Researcher: What surface does the binder cover on our target, a bacterial quercetin dioxygenase-like cupin family protein?

The target sequence is: MKRLVLAAASLLPVFAACAQQAPQAQEQQMRIQRNGSQPSQKGPADWFTGSVRIDPLTIAEDPRFGVASVTFEPGARTAWHTHPLGQTLIVTAGLGWTQCEGEAVVEIRPGDVIWCPPGHRHWHGASPGSAMTHIAIQESLNGKMVEWFEHVPDAVYLAGPAEAR

The starting nanobody is: EVQLVESGGGLVQPGGSLRLSCAASGFTDILAVMSWVRQAPGKGLEWVSYILVYNDATNYADSVKGRFTISRDNSKNTLYLQMNSLRAEDTASYYCARAHVFDRTKPVWGQGTLVTVSS

A model of the two together, with the target as the first chain:
């Protein structure tokens, strides 16, 4: 269950207690979130360079992980970040670039599934000339799914993938 | 900057009802979790309920389930807690909190509103 959010020394928020909660109410029924039924969210400038749109896809009442479809305009990308339990990306449209720190930039295309291991700094976004959409899936550890760091400067981003084969 | 202001606390007899409000200002990010948390006199913080802003999914602590209802009004950017069938053990300062769904360890807190359930 969800841990409570608290500012105390013991990782609060705490779900207390756990007692959880006759869980059988609404969560026992199938739910459908219709395409277009939720407002899109602009990606915050603290976390992204360029224009990014976030469409939440998580519809369970208390999910242990977050799911969103994220659309990057050409040249847009995340800041460097880590995920305490890793992140899965599934590219659904366009042409993307991604990099784990210490490795080369790699191109990613629709149908590709990318796993970024826990604690590894990485970024992802669109290529300079084409937009890209991916689904992002990351688990929560003690209320945290992501740690954000500095933005990716143009010089690092534009290094681009090694020549394709 | 997000600011949260609670209101609606007061003195009420056992079995009574109160409705708390939490007005949010300074932004409208829908990737948020809003929560009610309470602290009884001399006790630690106890989570009460939360709502996910983007899909209105809710959850409750066992101690309040069936008696309390969390809700919000998007047009007013306001979170509510309807408290029915109040008991002496519900006496506490009630705090509103808002955090991003991706990092719930960094909430913004309101200043709290006191609820006293007493004959």
């Amino acid at each position: 269950m969800k841990r409570l959010v608290l500012a105390a020394a013991s990782l609060l928020p705490v779900f207390a207690a756990c007692a959880q909660q006759a869980p059988q109410a609404q969560e026992q029924q199938m739910r459908i979130q219709r395409n277009g039924s939720q407002p899109s969210q602009k990606g915050p400038a603290d976390w992204f360079t360029g224009s990014v749109r976030i469409d939440p896809l998580t519809i369970a009442e208390d999910p242990r992980f977050g799911v969103a479809s994220v659309t990057f305009e050409p040249g847009a990308r995340t800041a460097w970040h880590t995920h305490p339990l890793g992140q899965t990306l599934i590219v659904t449209a366009g042409l993307g670039w991604t990099q784990c720190e210490g490795e080369a930039v790699v191109e990613i295309r629709p149908g590709d599934v990318i796993w970024c291991p826990p604690g590894h700094r990485h970024w992802h976004g669109a290529s300079p000339g084409s937009a890209m959409t991916h689904i992002a899936i990351q688990e929560s550890l003690n209320g945290k799914m992501v740690e954000w760091f500095e933005h990716v400067p143009d010089a690092v981003y534009l290094a681009g993938p090694a020549e394709a084969r | 900057e997000v600011q949260l202001v609670e209101s609606g606390g007061g003195l009420v007899q056992p079995g009574g009802s109160l409705r708390l409000s939490c007005a949010a200002s300074g932004f409208t990010d829908i990737l948020a979790v809003m929560s009610w948390v309470r602290q009884a006199p001399g006790k630690g913080l106890e989570w009460v309920s939360y709502i996910l802003v983007y899909n209105d999914a809710t959850n409750y602590a066992d101690s309040v389930k069936g008696r309390f209802t969390i809700s919000r009004d998007n047009s007013k950017n306001t979170l509510y807690l309807q408290m029915n069938s109040l008991r002496a053990e519900d006496t506490a300062s009630y705090y509103c909190a808002r955090a991003h769904v991706f990092d719930r360890t960094k909430p913004v807190w309101g200043q709290g509103t006191l609820v006293t359930v007493s004959s």

Modeller: The surface in question combines strands and neighbouring loops, although the starting nanobody has no reliable placement there. Every structure and binding effect here, however believable, is computed rather than measured. Numbering runs sequentially along each chain, without an antibody scheme. Each candidate is compared with the template, the best design so far.

Researcher: What about changing the binder's Leu31 to Gln in CDR1, with Tyr50 to Arg, Tyr54 to Phe and Asn59 to Asp in CDR2?

Modeller: That ranks worse. Neither design settles convincingly on the target, so contacts cannot explain it.

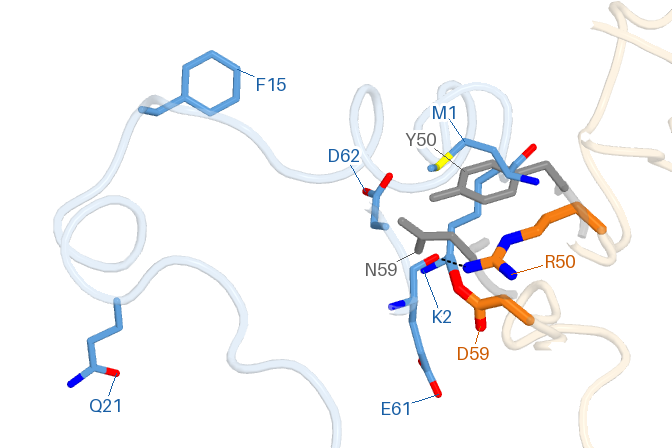
Tyr50 to Arg and Asn59 to Asp with target Phe15, Glu61 and Asp62, showing old side chains gray, new ones orange and target residues blue. Here and below, any dashes link polar atoms that lie close in one sampled model; the text goes by what most predictions agree on, which may be fewer bonds.

Researcher: And Leu52 to Ile, Val53 to Gly and Tyr54 to Ser, with Arg104 to Leu in CDR3?

Modeller: The set is expected to hurt. It trims CDR2 and removes a positive charge, but the placement stays uncertain.

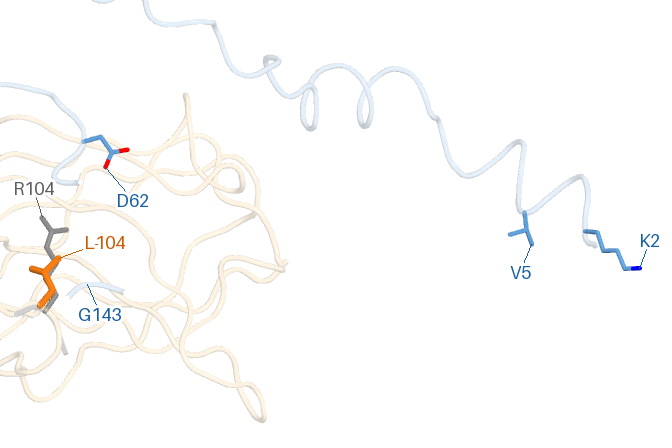
Arg104 to Leu with target Lys2, Val5, Asp62 and Gly143.

Researcher: Asp103 to Leu and Thr105 to Trp?

Modeller: This candidate ranks worse. A more hydrophobic CDR3 still finds no definite site.

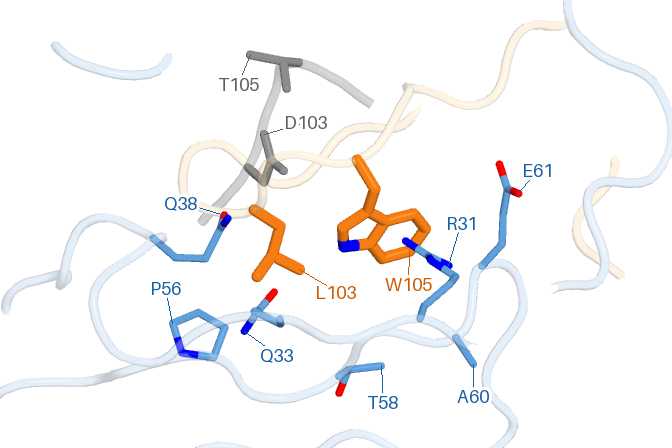
Asp103 to Leu and Thr105 to Trp, overlaid, with target Arg31, Pro56 and Thr58.

Researcher: Suppose CDR3 takes Val101 to Trp, Arg104 to Leu, Lys106 to Glu and Pro107 to Lys.

Modeller: Together they are expected to hurt, again without trustworthy contacts to interpret. The starting nanobody remains the template.

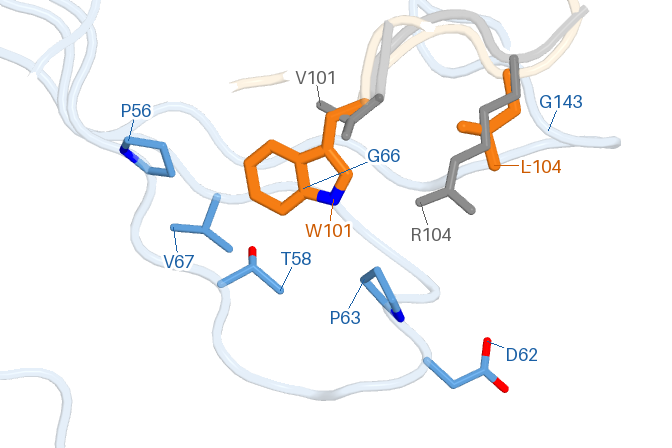
Arg104 to Leu and Val101 to Trp with target Thr58, Pro63 and Gly143.

Researcher: Phe102 to Trp alone?

Modeller: It ranks far better and becomes the template. The binder now has a defined position, with Trp102 nestled against target Trp47, Ile54, Met145 and Trp148, and a backbone hydrogen bond to that methionine's backbone. The larger indole ring probably fills this hydrophobic patch more completely, anchoring CDR3.

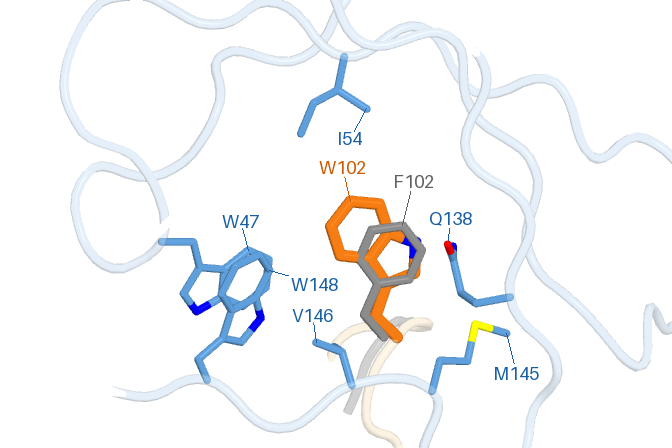
Phe102 to Trp with target Trp47, Ile54, Met145 and Trp148.

Researcher: What does Thr105 to Glu do?

Modeller: It is expected to hurt greatly. Thr105 rests against target Leu12, whereas the glutamate version has no dependable placement. A charge may be poorly tolerated beside that nonpolar side chain.

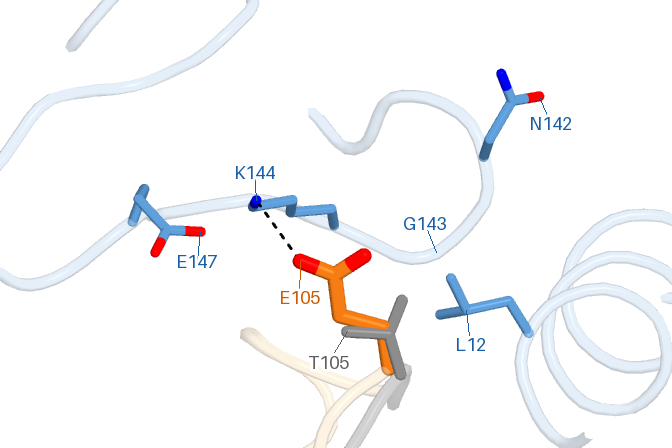
Thr105 to Glu with target Leu12, Lys144 and Glu147.

Researcher: Leu52 to Ile by itself?

Modeller: The ranking is essentially unchanged, so the template stays. Leu52 grazes target Glu61, while isoleucine has no lasting partner. The binder shifts, gaining packing on target Ile54 and Pro56 but losing it on Gln21, perhaps an even trade.

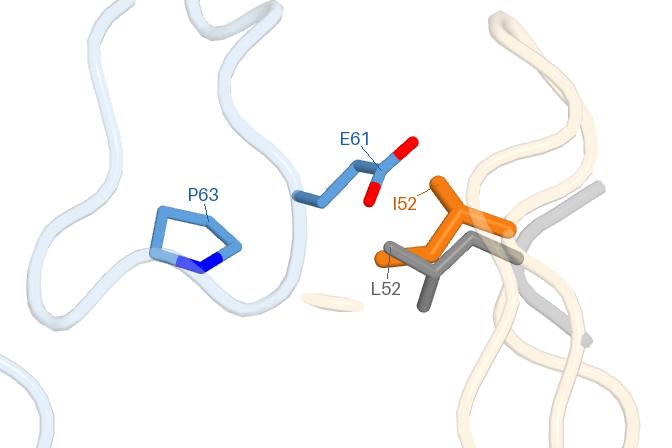
Leu52 to Ile with target Glu61 and Pro63.

Researcher: Asp103 to Tyr with Arg104 to Asn?

Modeller: The pair ranks far worse, and the placement becomes uncertain. In the template, Asp103 forms a salt bridge with target Lys144, despite lying near Glu147, and Arg104 bonds backbone to backbone with target Gly143. Losing the salt bridge is a plausible cause, though neither substitution is isolated.

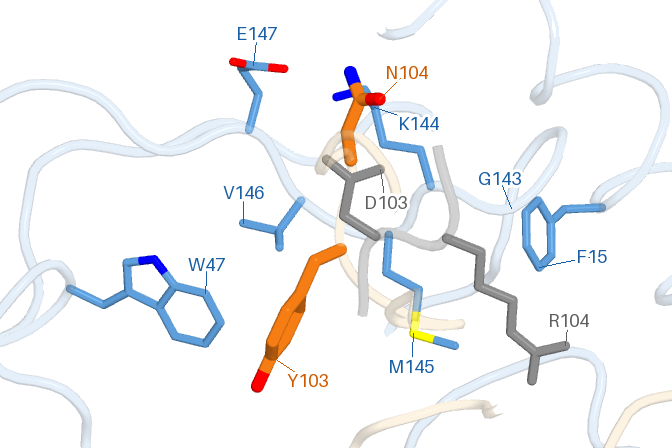
Asp103 to Tyr and Arg104 to Asn, overlaid, with target Gly143, Lys144 and Glu147.

Researcher: How about Leu52 to Ile with Val101 to Phe?

Modeller: It ranks about level and is not kept. Val101 only brushes target Met145, while phenylalanine lies against Thr58, Pro63 and Met145, and Ile52 also reaches that proline. But as the binder shifts, its framework Trp47 leaves target Cys18 and Gln21, possibly cancelling the gain.

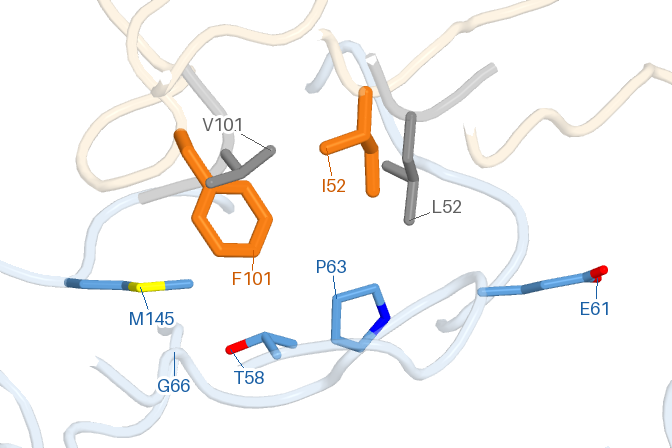
Val101 to Phe and Leu52 to Ile with target Thr58, Pro63 and Met145.

Researcher: Lys106 to Glu?

Modeller: The prediction is that it hurts badly, leaving no clear binding position. Lys106 forms a salt bridge with target Glu147, although target Lys144 is close. Reversing the charge probably turns that attraction into repulsion.

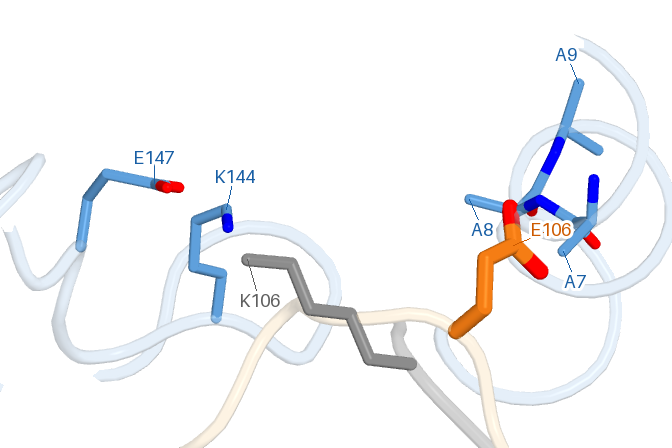
Lys106 to Glu, overlaid, with target Lys144 and Glu147.

Researcher: Consider Ile30 to Ala, Tyr54 to Asn, Asn55 to Phe and Thr105 to Tyr.

Modeller: That ranks far worse and cannot be placed reliably. The template's Ile30 sits against target Pro39 and Gln41, with a backbone hydrogen bond to the latter, while its Tyr54 and Asn55 only skim the target. Alanine may offer too little packing, or tyrosine may crowd target Leu12; the effects are inseparable.

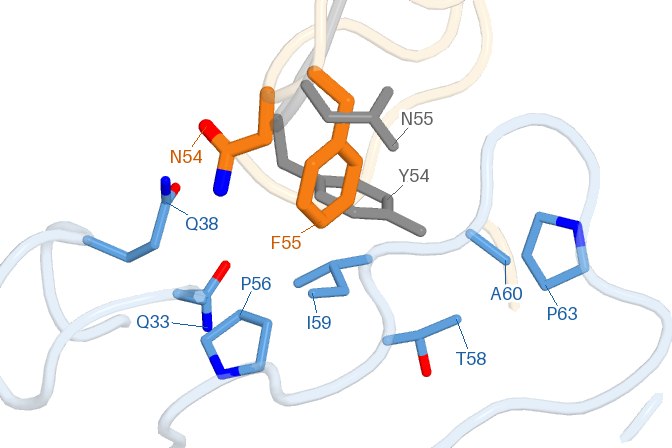
Asn55 to Phe and Tyr54 to Asn, overlaid, with target Thr58, Ile59 and Ala60.

Researcher: And Ile30 to Ser, Ser35 to Arg, Trp102 to Phe and Thr105 to Gln?

Modeller: A large drop: it ranks worse and loses its defined position. Undoing the tryptophan anchor is a likely contributor. However, Ile30 and Thr105 also change, and a bulky arginine replaces a serine that just reaches target Phe15.

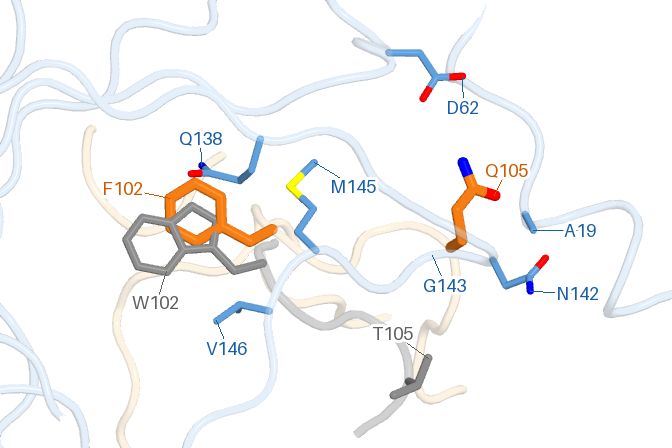
Trp102 to Phe and Thr105 to Gln with target Gly143, Met145 and Val146.

Researcher: Asn55 to Gly with Asp103 to Leu?

Modeller: These are expected to hurt severely, with no credible placement left. Asn55 has only glancing contact with target Ile59 and Ala60, so suspicion falls on leucine, which cannot pair with target Lys144. Glycine could also loosen CDR2.

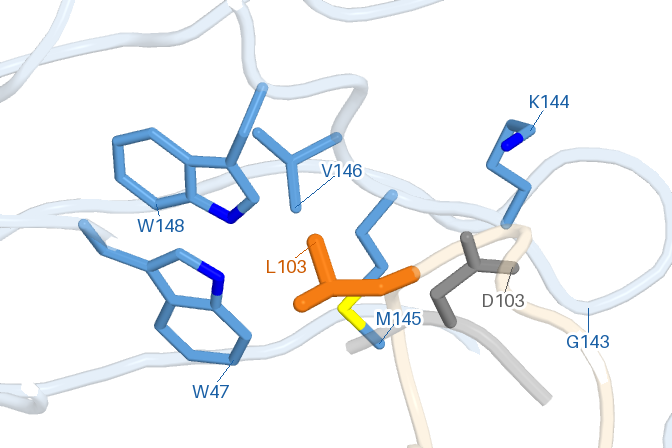
Asp103 to Leu, overlaid, with target Gly143, Lys144 and Met145.

Researcher: What if Leu52 to Ile and Val101 to Phe come with Tyr54 to Phe and Arg104 to Leu?

Modeller: This ranks better, and all four enter the template. The binder shifts, and Phe54 lies against target Pro56 and Thr58, where tyrosine made only light contacts. Ile52 meets target Pro63, and Phe101 covers target Thr58, Pro63, Gly66 and Met145. Leu104 keeps the backbone bond to target Gly143, adds one to Leu11 and leans on Phe15. Since Ile52 with Phe101 was neutral, the gain presumably needs Phe54, Leu104 or both, whose nonpolar side chains suit those partners.

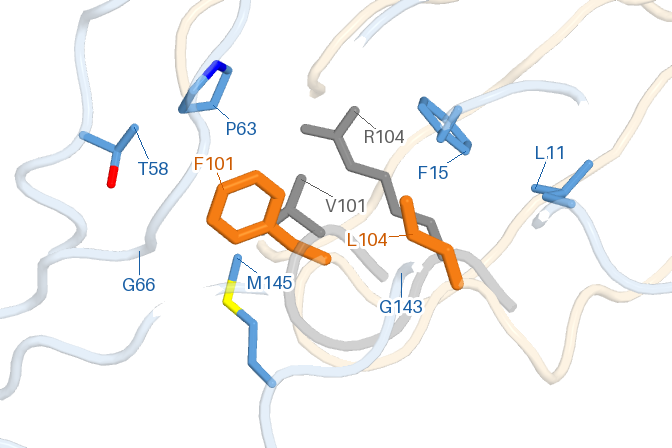
Arg104 to Leu and Val101 to Phe with target Phe15, Pro63, Gly143 and Met145.

Researcher: Leu31 to Glu and Asn55 to Lys?

Modeller: They rank far worse. Leu31 packs against target Gln41 and Ile54, whereas glutamate moves to Pro56. Lys55 touches target Ile59 and trades asparagine's hydrogen bond with the target's Thr58 backbone for one with Ala60's. The binder shifts, and its Ile30 loses target Ser40. Putting charge where leucine met a hydrophobic partner may be the main cost.

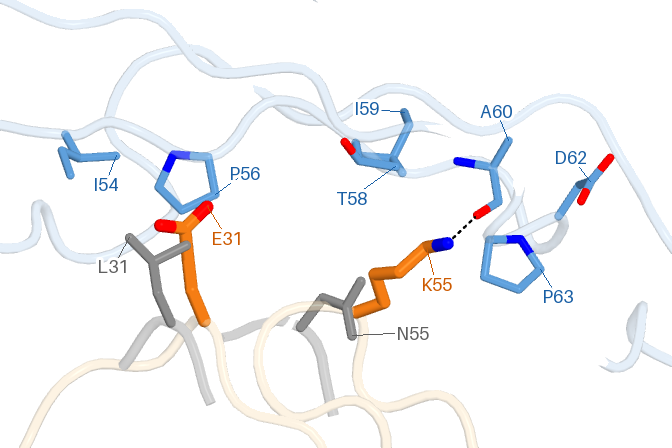
Asn55 to Lys and Leu31 to Glu with target Ile54, Pro56, Thr58 and Ala60.

Researcher: Tyr50 to Lys and Asn59 to Lys?

Modeller: The pair is expected to help and joins the template. Tyr50 packed on target Phe15 and Cys18 and hydrogen-bonded to Asp62 and the Glu61 backbone, while Asn59 made only faint contacts. Both lysines now form salt bridges with target Asp62. Matching this acidic loop seems to outweigh the lost packing, though neither lysine can be credited alone.

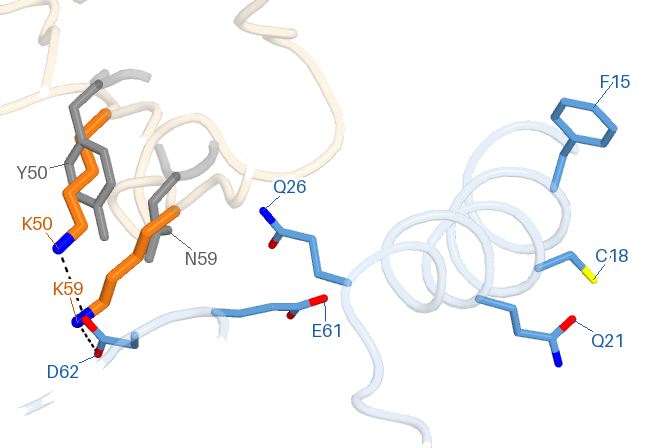
Tyr50 to Lys and Asn59 to Lys with target Phe15, Glu61 and Asp62.

Researcher: Phe54 to Tyr, Ala99 to Ser, Phe101 to Trp and Trp102 to Phe?

Modeller: That combination ranks far worse. Phe102 keeps target Trp47 and Met145 and gains Val146, but loses Ile54 and Trp148. Trp101 gives up target Thr58 and Pro63. Tyr54 adds a hydrogen bond to the target's Thr58 backbone, and position 99 has no stable contact either way. The larger ring apparently belongs at 102, although this candidate does not isolate that.

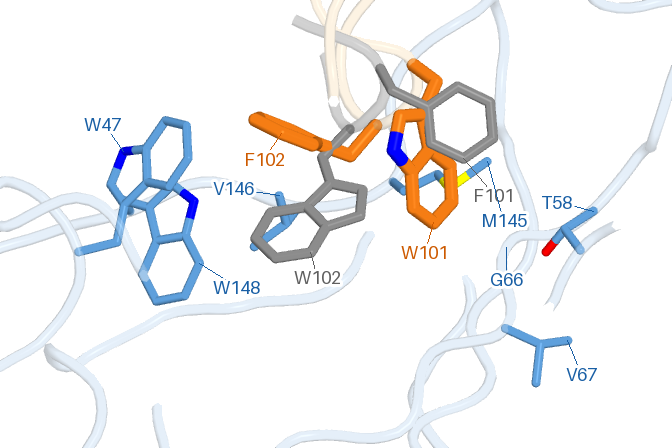
Trp102 to Phe and Phe101 to Trp, overlaid, with target Trp47, Met145 and Trp148.

Researcher: Which design comes out best overall?

Modeller: The template carrying Lys50, Ile52, Phe54, Lys59, Phe101, Trp102 and Leu104. It ranks far better than the start and has a confidently predicted interface.

Its sequence is: EVQLVESGGGLVQPGGSLRLSCAASGFTDILAVMSWVRQAPGKGLEWVSKIIVFNDATKYADSVKGRFTISRDNSKNTLYLQMNSLRAEDTASYYCARAHFWDLTKPVWGQGTLVTVSS

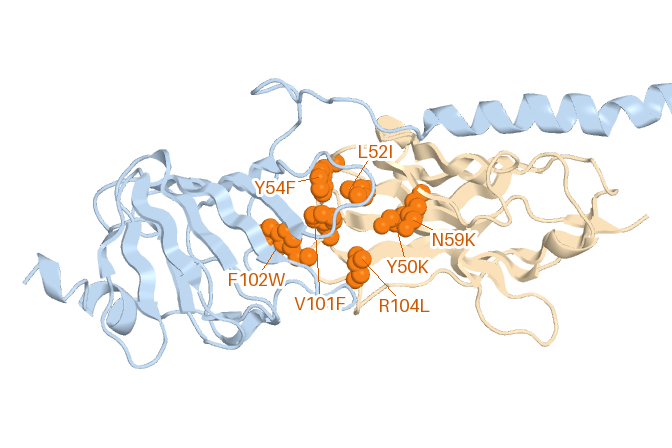
The whole final complex, with the target pale blue, the binder pale orange and side chains differing from the start as orange spheres.

Researcher: So what does this target want from a binder?

Modeller: Above all, the predictions favor tryptophan at binder position 102, against target Trp47, Ile54, Met145 and Trp148. Around it they favor, as a group, nonpolar residues: Ile52, Phe54 and Phe101 over the target's Pro56 to Pro63 stretch, and Leu104 beside target Gly143. The binder's Ile30 and Leu31 add packing around target Gln41.

The favored charges are complementary: Lys50 and Lys59 facing target Asp62, and Asp103 facing target Lys144. The predictions argue against glutamate at binder position 105 or 106, although Lys106 no longer shows its salt bridge in the final model. Less certainly, since other substitutions came along, they suggest avoiding a shorter side chain at 30, a charge at 31 or loss of the acid at 103.